The target is the pyrophosphatase PpaX from Mogibacterium.

Target sequence: MKKYIVFDFDGTLLDTDQLIVDSWQAVFKRFRGKEADENLILSTFGETVANTTKELFADEDVDEVLAVYRGYQAEHSKGAYKLYPGVEELLGELKRRGYSLSIVTSRLGNTAMQYLGEMGIKDNFDVIITADDVTSHKPEPGPLLEALRRLGAKREEAIMIGDTRFDIGCSINAGVDSILVCWGRRGGNVPLGGIEPMYRISKPEELFEIIEG

Starting minibinder sequence: NEELEELKEELEEYKEEVEELKEKAKEAGLEEYFDGELDGLYEYIDSVKKEIDEVEDESEAVIENFKIRVKNIKKQLEELKALYKAYKKAKEEQ

Structure prediction before any mutation:
Amino acid sequence: MKKYIVFDFDGTLLDTDQLIVDSWQAVFKRFRGKEADENLILSTFGETVANTTKELFADEDVDEVLAVYRGYQAEHSKGAYKLYPGVEELLGELKRRGYSLSIVTSRLGNTAMQYLGEMGIKDNFDVIITADDVTSHKPEPGPLLEALRRLGAKREEAIMIGDTRFDIGCSINAGVDSILVCWGRRGGNVPLGGIEPMYRISKPEELFEIIEG
Amino acid sequence: NEELEELKEELEEYKEEVEELKEKAKEAGLEEYFDGELDGLYEYIDSVKKEIDEVEDESEAVIENFKIRVKNIKKQLEELKALYKAYKKAKEEQ
């Protein structure tokens, strides 16, 4: 029986896809003189900003890259993100039914707290693991295992819900059941690198068929 | 635990520095660029302090995890201070 529902944040609960794409395009314009193929940027979703910088801009000063990225978001983030349709209702119904909710995100703690507060959903979550809380990152199992440790949860009582190969890989590596959500920008057309989620859902309400079915 | 109390004191100092930076940004007319992230950092710092207050397992591994998180908080604060200095300099040169 599942008791603990662990969510990714960006691309799963919060639609930040366009803001993140635009932020990296600002970086590409600055350091490459032109925009990148959007699919290249999308392929990095789920990683920390630092790791994406290492992958795409290894030849540049990481602090300069991050300054451009953060500067773009400082100027353009207001009104640039929202909860996916059905998410707020899903979180409320899960809480009403007595589930424990948690977040495991590759996002830094300051913006994670900012966006959770602005969306009015922060208090739904018993545990929030951000990039600042851990030394290893998805698809490594550490972030999810840390969430379970803080909850006092058994792996078989938990389920991990995310939108990228990093979420599914993290879940598999931790021995936790996985759900891939298919309602974001990629629509489930996400390269998974040969790994498979245990379940796929296309609408938030379908979660109940899995955890109660 | 003496190490956990030292971390809490350090976190309280960082909260004060966040508030000081918010005030500086407001005085410089830059609050719209900084308030969101600074409020988020303040809340994250509070969440770590609350976890320290509530911790029952004071093993070396748990304390080391708190040290890492406090170090990361300091890093984020210093990066925001640097960004502020750059924005303030750019605004003064206009």
């Amino acid at each position: 029986m599942k008791k603990y529902i662990v969510f990714d944040f960006d691309g799963t609960l919060l639609d930040t896809d366009q803001l993140i794409v635009d932020s990296w395009q600002a970086v590409f314009k600055r350091f490459r003189g032109k925009e990148a193929d959007e699919n290249l940027i999308l392929s990095t979703f789920g990683e920390t900003v630092a790791n994406t910088t290492k992958e795409l801009f290894a030849d540049e000063d990481v602090d300069e890259v991050l300054a451009v990225y953060r500067g773009y978001q400082a100027e353009h983030s207001k009104g640039a993100y929202k909860l996916y349709p059905g998410v707020e209702e899903l979180l409320g119904e899960l809480k009403r039914r007595g589930y424990s909710l948690s977040i495991v995100t590759s996002r830094l703690g300051n913006t994670a707290m900012q966006y959770l507060g602005e969306m009015g959903i922060k208090d739904n979550f018993d545990v929030i693991i951000t990039a600042d809380d851990v030394t290893s990152h998805k698809p490594e199992p550490g972030p999810l295992l840390e969430a379970l440790r803080r909850l006092g949860a058994k792996r078989e009582e938990a389920i991990m819900i995310g939108d990228t190969r990093f979420d599914i890989g993290c879940s598999i590596n931790a021995g936790v059941d996985s759900i891939l959500v298919c309602w974001g920008r990629r629509g489930g057309n996400v390269p998974l690198g040969g790994i498979e989620p245990m379940y796929r859902i296309s609408k938030p309400e379908e979660l109940f068929e899995i955890i109660e079915g | 635990n003496e190490e956990l109390e030292e971390l809490k004191e350090e976190l309280e100092e960082y909260k004060e520095e966040v508030e000081e930076l918010k005030e500086k940004a407001k005085e410089a007319g830059l609050e719209e660029y900084f308030d969101g992230e600074l409020d988020g950092l303040y809340e994250y710092i509070d969440s770590v302090k609350k976890e320290i207050d509530e911790v029952e397992d004071e093993s070396e591994a748990v304390i080391e995890n708190f040290k890492i998180r406090v170090k990361n908080i300091k890093k984020q604060l210093e990066e925001l201070k640097a960004l502020y200095k750059a924005y303030k300099k750019a605004k003064e040169e206009q």

All structures and binding effects described here are computed and would need experiments to confirm them.

The first trial changes binder Arg69 to Lys, and the predicted effect is strongly negative. In the starting design, Arg69 on helix 3 lies against target Asp133 and forms a salt bridge with it, despite the nearby positive charge of target Arg150. Lysine keeps the charge but yields no reliable bound structure, suggesting that arginine's reach or shape matters.

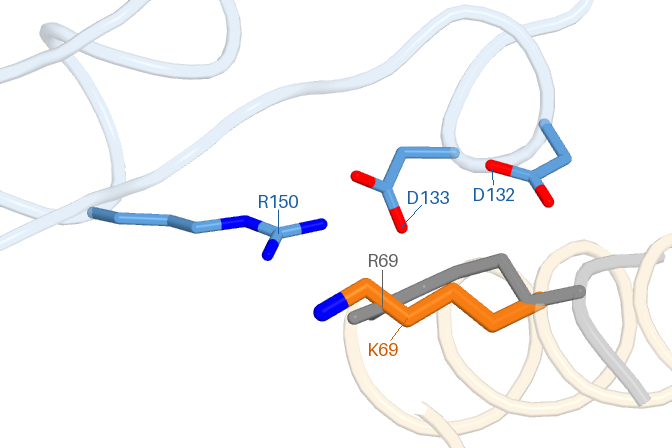
Arg69 to Lys near Asp132, Asp133 and Arg150, with the old side chain gray, the new one orange and target residues blue. Here and below, any dashes link polar atoms that lie close in one sampled model; the text follows the consensus of the predictions, so the two can differ.

Changing binder Glu32 to Ile and Glu37 to Arg, both on helix 2, brings a large predicted loss. Glu32 only grazes the target, whereas Glu37 pairs with target Arg70, hydrogen bonds to Asn110 and rests on Thr111. The model cannot place this variant with confidence. Repulsion from Arg70 is plausible, although the substitutions are not tested separately.

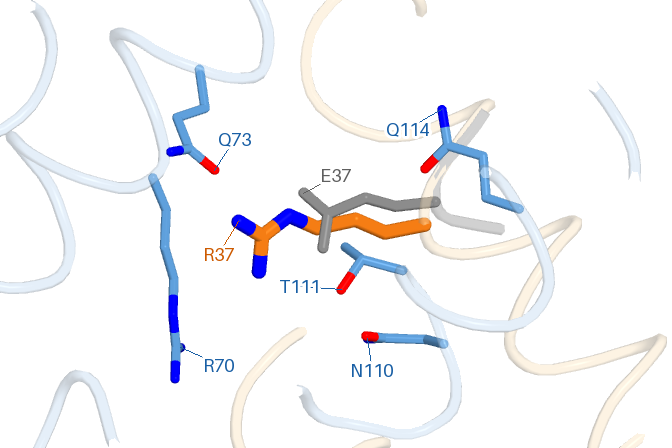
Glu37 to Arg, with target Arg70, Asn110, Thr111 and Gln114.

With binder Arg69 to Met, the design is much less likely to bind, by the model. Methionine still touches target Asp133 but cannot form the salt bridge, and binder Asn65 loses its hydrogen bond to that residue's backbone. Together with the lysine result, this implies that neither charge nor packing alone replaces arginine.

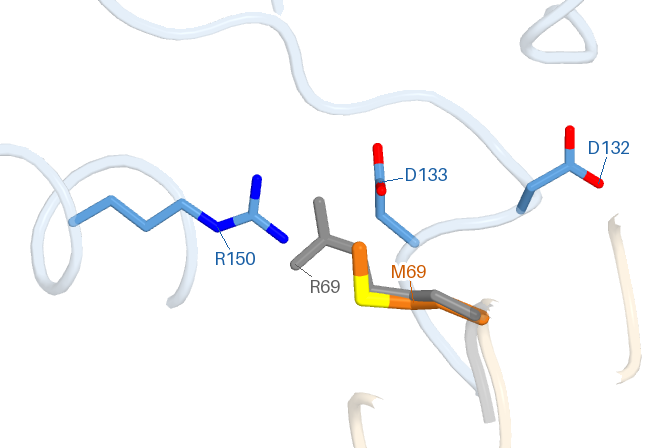
Arg69 to Met, with target Asp132, Asp133 and Arg150.

Binder Leu80 to Gln makes predicted affinity much lower. Both side chains only brush target Arg70 and Asn110, so direct contacts explain little. Binder Gln76 loses its hydrogen bond to Arg70 and Asn65 its bond to the Asp133 backbone, so leucine may help position helix 3.

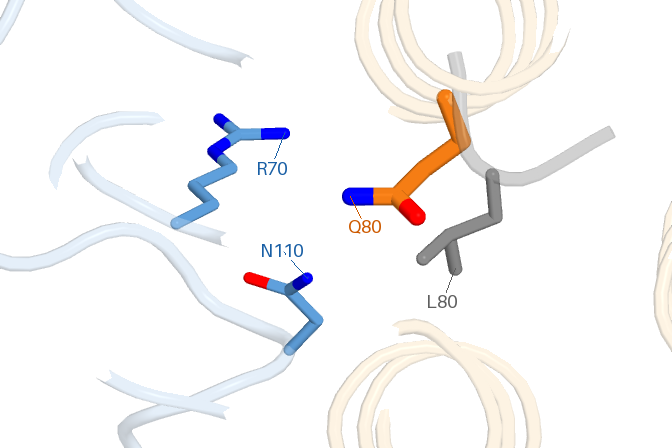
Leu80 to Gln, with target Arg70 and Asn110.

The next trial combines binder Glu37 to Ser with Leu80 to His, and the modelled interface deteriorates sharply. No dependable binding geometry emerges. Serine cannot form the salt bridge to target Arg70, and histidine puts another polar group at position 80; either or both could be responsible.

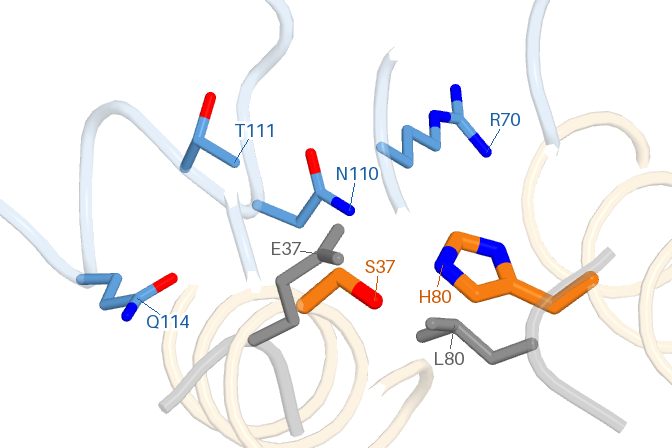
Glu37 to Ser and Leu80 to His, with target Arg70, Asn110, Thr111 and Gln114.

Binder Asn65 to Leu gives a predicted gain and becomes the incumbent. The hydrogen bond to the backbone of target Asp133 disappears, and leucine only lightly contacts Asp133, Thr135 and Glu146. Elsewhere, binder Lys75 gains a salt bridge to target Asp63. The benefit may be indirect, perhaps reflecting leucine's greater preference for a helix.

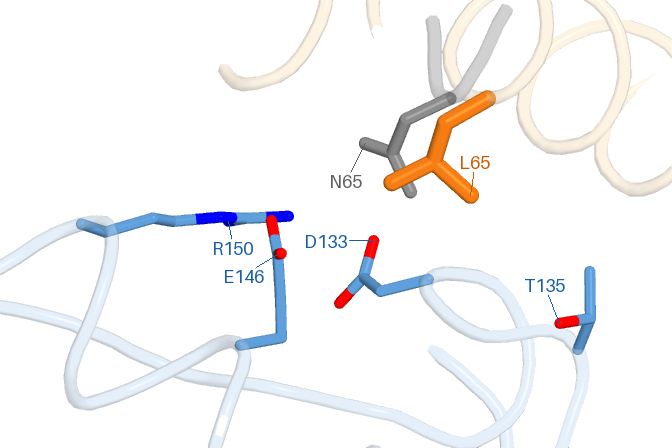
Asn65 to Leu, with target Asp133, Thr135, Glu146 and Arg150.

For binder Tyr33 to Arg, the predicted effect is strongly negative. Tyrosine lies against target Ala74 and Glu75, while the arginine variant has no trustworthy placement. A long, charged side chain may fit poorly against Ala74, even with an acidic residue nearby.

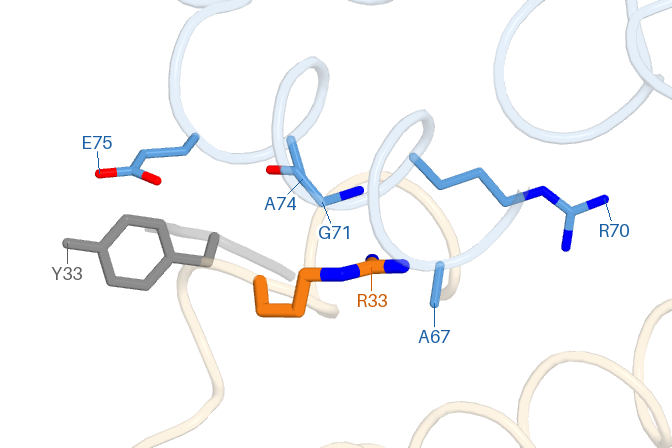
Tyr33 to Arg, with target Arg70, Gly71, Ala74 and Glu75.

Changing binder Leu65 to Tyr leaves predicted affinity far below the incumbent's. Tyrosine hydrogen bonds to target Glu146, Arg150 and the Asp133 backbone, but binder Lys75 loses its salt bridge to target Asp63 and binder Leu83 its contact with target Gly71. The bulky ring may shift helix 3, gaining local bonds at the expense of the overall fit.

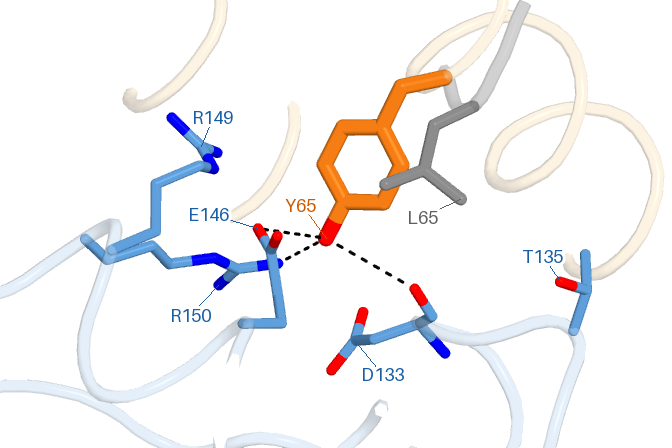
Leu65 to Tyr, with target Asp133, Thr135, Glu146 and Arg150.

Binder Glu37 to Lys together with Gly40 to Asp produces a large predicted loss. The model finds no convincing complex. Lysine reverses the charge facing target Arg70, while aspartate adds bulk and charge where glycine just skims target Gly109, Asn110, Met113 and Gln114. Their contributions cannot be separated.

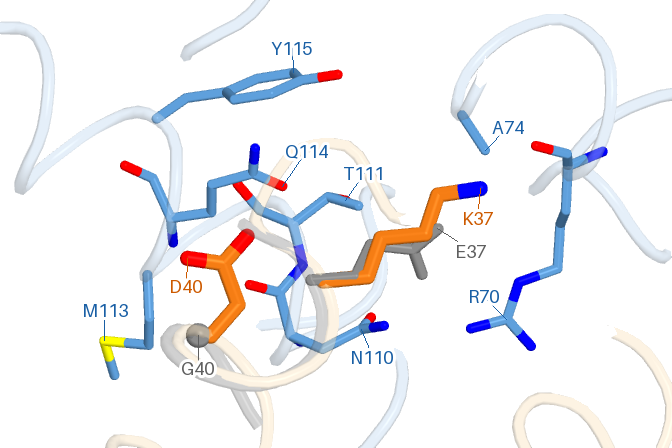
Glu37 to Lys and Gly40 to Asp, overlaid on the earlier design's pose, with target Arg70, Asn110, Met113 and Gln114.

With binder Tyr87 to Phe, the modelled interface improves, and the substitution joins Leu65 in the incumbent. Tyrosine hydrogen bonds to target Glu75 and the Gly71 backbone. Phenylalanine gives up those bonds and lies against Gly71 instead. Glycine leaves the helix surface exposed, which may suit a nonpolar ring.

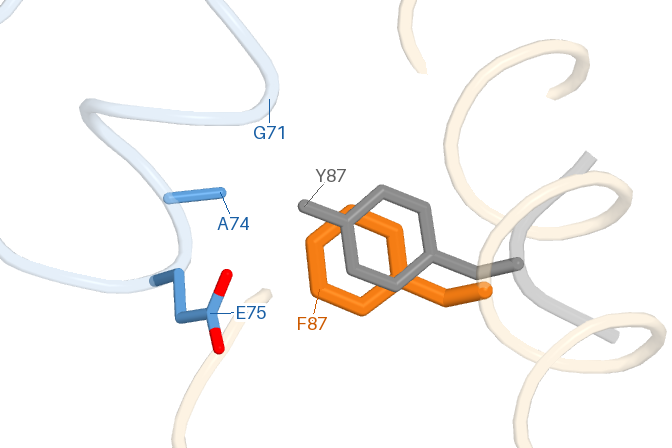
Tyr87 to Phe, with target Gly71, Ala74 and Glu75.

The pair of binder Leu41 to Ile and Leu83 to Met is much less likely to bind, by the model. Isoleucine keeps the contact with target Asn110, while methionine meets target Arg70 and Ala74 in place of Gly71. These modest changes do not explain so large a loss or show which substitution causes it.

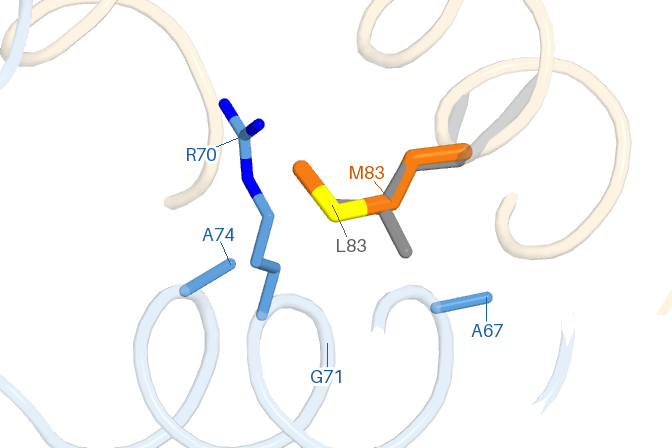
Leu83 to Met, with target Ala67, Arg70, Gly71 and Ala74.

Predicted affinity is far lower with binder Tyr33 to Trp and Arg69 to His. The binding arrangement becomes uncertain. Tryptophan may crowd target Ala74, and the shorter, mostly neutral histidine is unlikely to preserve the salt bridge to target Asp133. Neither is tested alone.

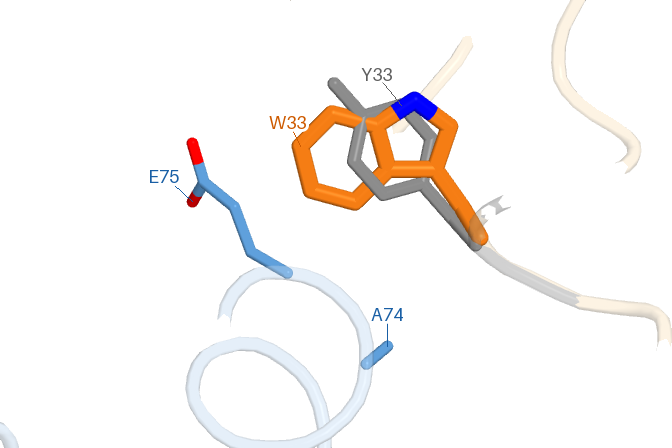
Tyr33 to Trp, overlaid on the earlier design's pose, with target Ala74 and Glu75.

Binder Tyr44 to Val with Leu80 to Phe has a strongly negative predicted effect. Tyr44 fits against target Gly109, Met113, Asp132 and Asp133 and hydrogen bonds to Asp133, whereas the variant cannot be positioned reliably. Valine lacks both the ring and the polar group, though the larger residue at position 80 may also contribute.

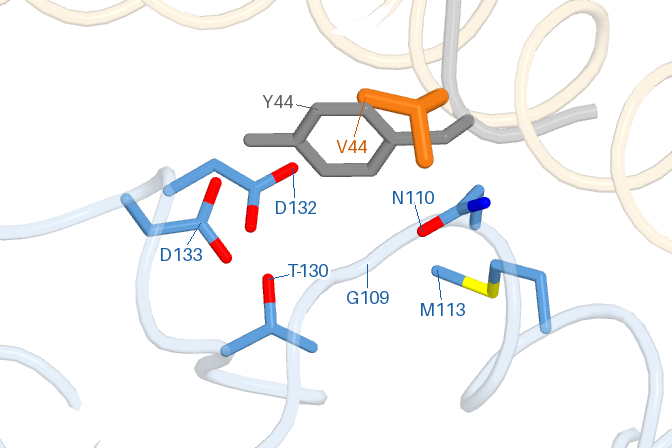
Tyr44 to Val, with target Gly109, Met113, Asp132 and Asp133.

Combining binder Tyr33 to Ala with Tyr44 to His yields a predicted gain, and both enter the incumbent. Alanine still touches target Ala74 but no longer Glu75. Histidine keeps the packing on target Gly109, Met113 and Asp132 and the hydrogen bond to Asp133. Binder Glu32 gains a salt bridge to target Lys78, and binder Gln76 settles against target Leu108. Smaller side chains may seat helix 2 better, but neither substitution can be credited individually.

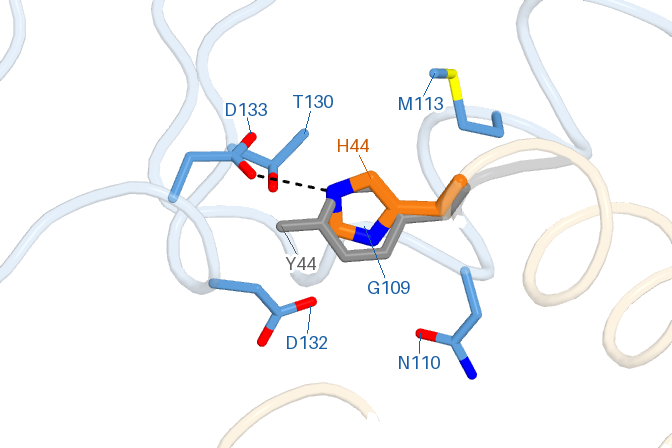
Tyr44 to His, with target Gly109, Met113, Asp132 and Asp133.

After binder Glu51 to Lys, the modelled interface deteriorates severely. Glutamate forms a salt bridge with target Arg150, and the lysine variant has no well-defined bound position. Replacing attraction with repulsion is the likely cause, especially as binder Arg69 already sits near Arg150.

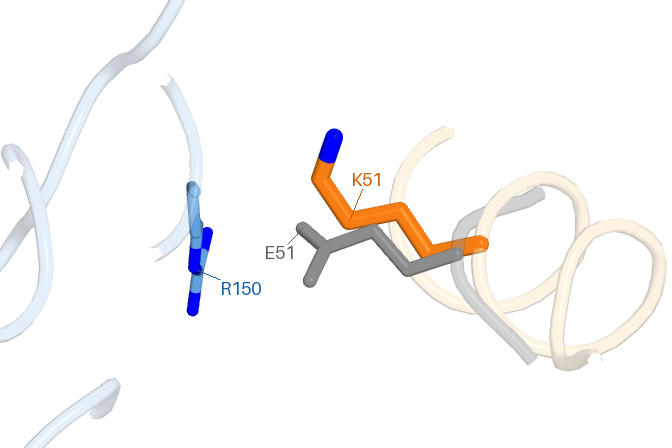
Glu51 to Lys, with target Arg150.

Binder Glu37 to Asn makes predicted affinity lower. Asparagine retains the hydrogen bond to target Asn110, and the backbone bond to Gln114 survives, but the Arg70 salt bridge and the packing on Asn110 and Thr111 disappear. Binder His44 and Gln76 also rearrange their contacts. This isolated substitution suggests that glutamate's charge and length matter, consistent with the paired trials at this position.

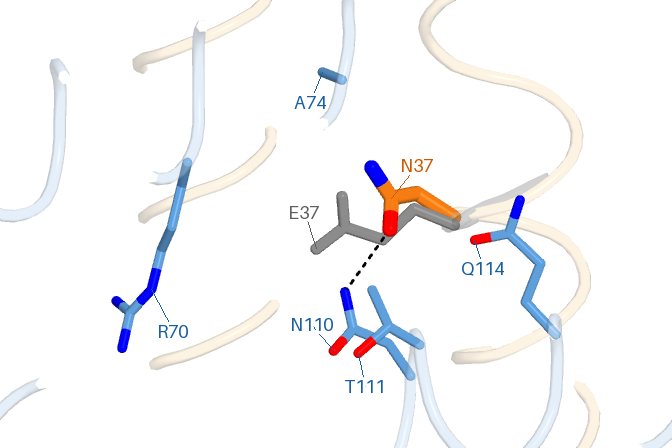
Glu37 to Asn, with target Arg70, Asn110, Thr111 and Gln114.

For binder Asn72 to Tyr, the result is a predicted loss. Tyrosine still touches target Asp132 but lacks asparagine's hydrogen bond to its backbone. Binder His44 loses its packing on Asp132 and binder Gln76 its packing on target Leu108, suggesting that the ring is too large here.

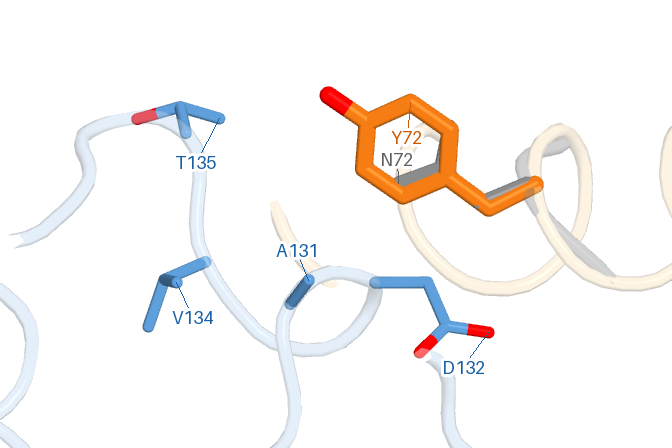
Asn72 to Tyr, with target Ala131, Asp132, Val134 and Thr135.

The best design carries Tyr33 to Ala, Tyr44 to His, Asn65 to Leu and Tyr87 to Phe. By the model, it is far more likely to bind than the starting design, and its interface is predicted with confidence.

Final sequence: NEELEELKEELEEYKEEVEELKEKAKEAGLEEAFDGELDGLYEHIDSVKKEIDEVEDESEAVIELFKIRVKNIKKQLEELKALYKAFKKAKEEQ

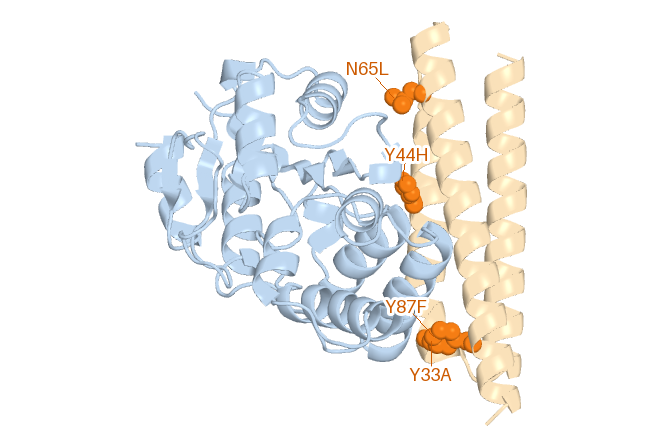
The final complex, with the target pale blue, the binder pale orange and side chains that differ from the start shown as orange spheres.

Against this target, the predictions favor matched charges along binder helices 2 and 3: Glu37 facing target Arg70, Glu51 facing target Arg150, and arginine specifically at position 69 facing target Asp133. Binder Glu32, Glu43 and Glu79 add salt bridges to target Lys78, Lys122 and Arg70, respectively, though their individual value is untested. Around target Asp132 and Asp133, the model favors a hydrogen-bonding ring at binder position 44 and a compact amide at 72.

Nonpolar side chains are favored at other binder positions: leucine at 65 and 80, Phe87 against target Gly71, and Ala33, in combination with His44, against target Ala74. Leucine is also retained at binder positions 41 and 83. The predictions argue against positive charges facing target Arg70 or Arg150, arginine at binder position 33, and bulky rings at 65 or 72. They also caution against counting on extra hydrogen bonds, since the favored residues at 65 and 87 both give up such bonds to the target.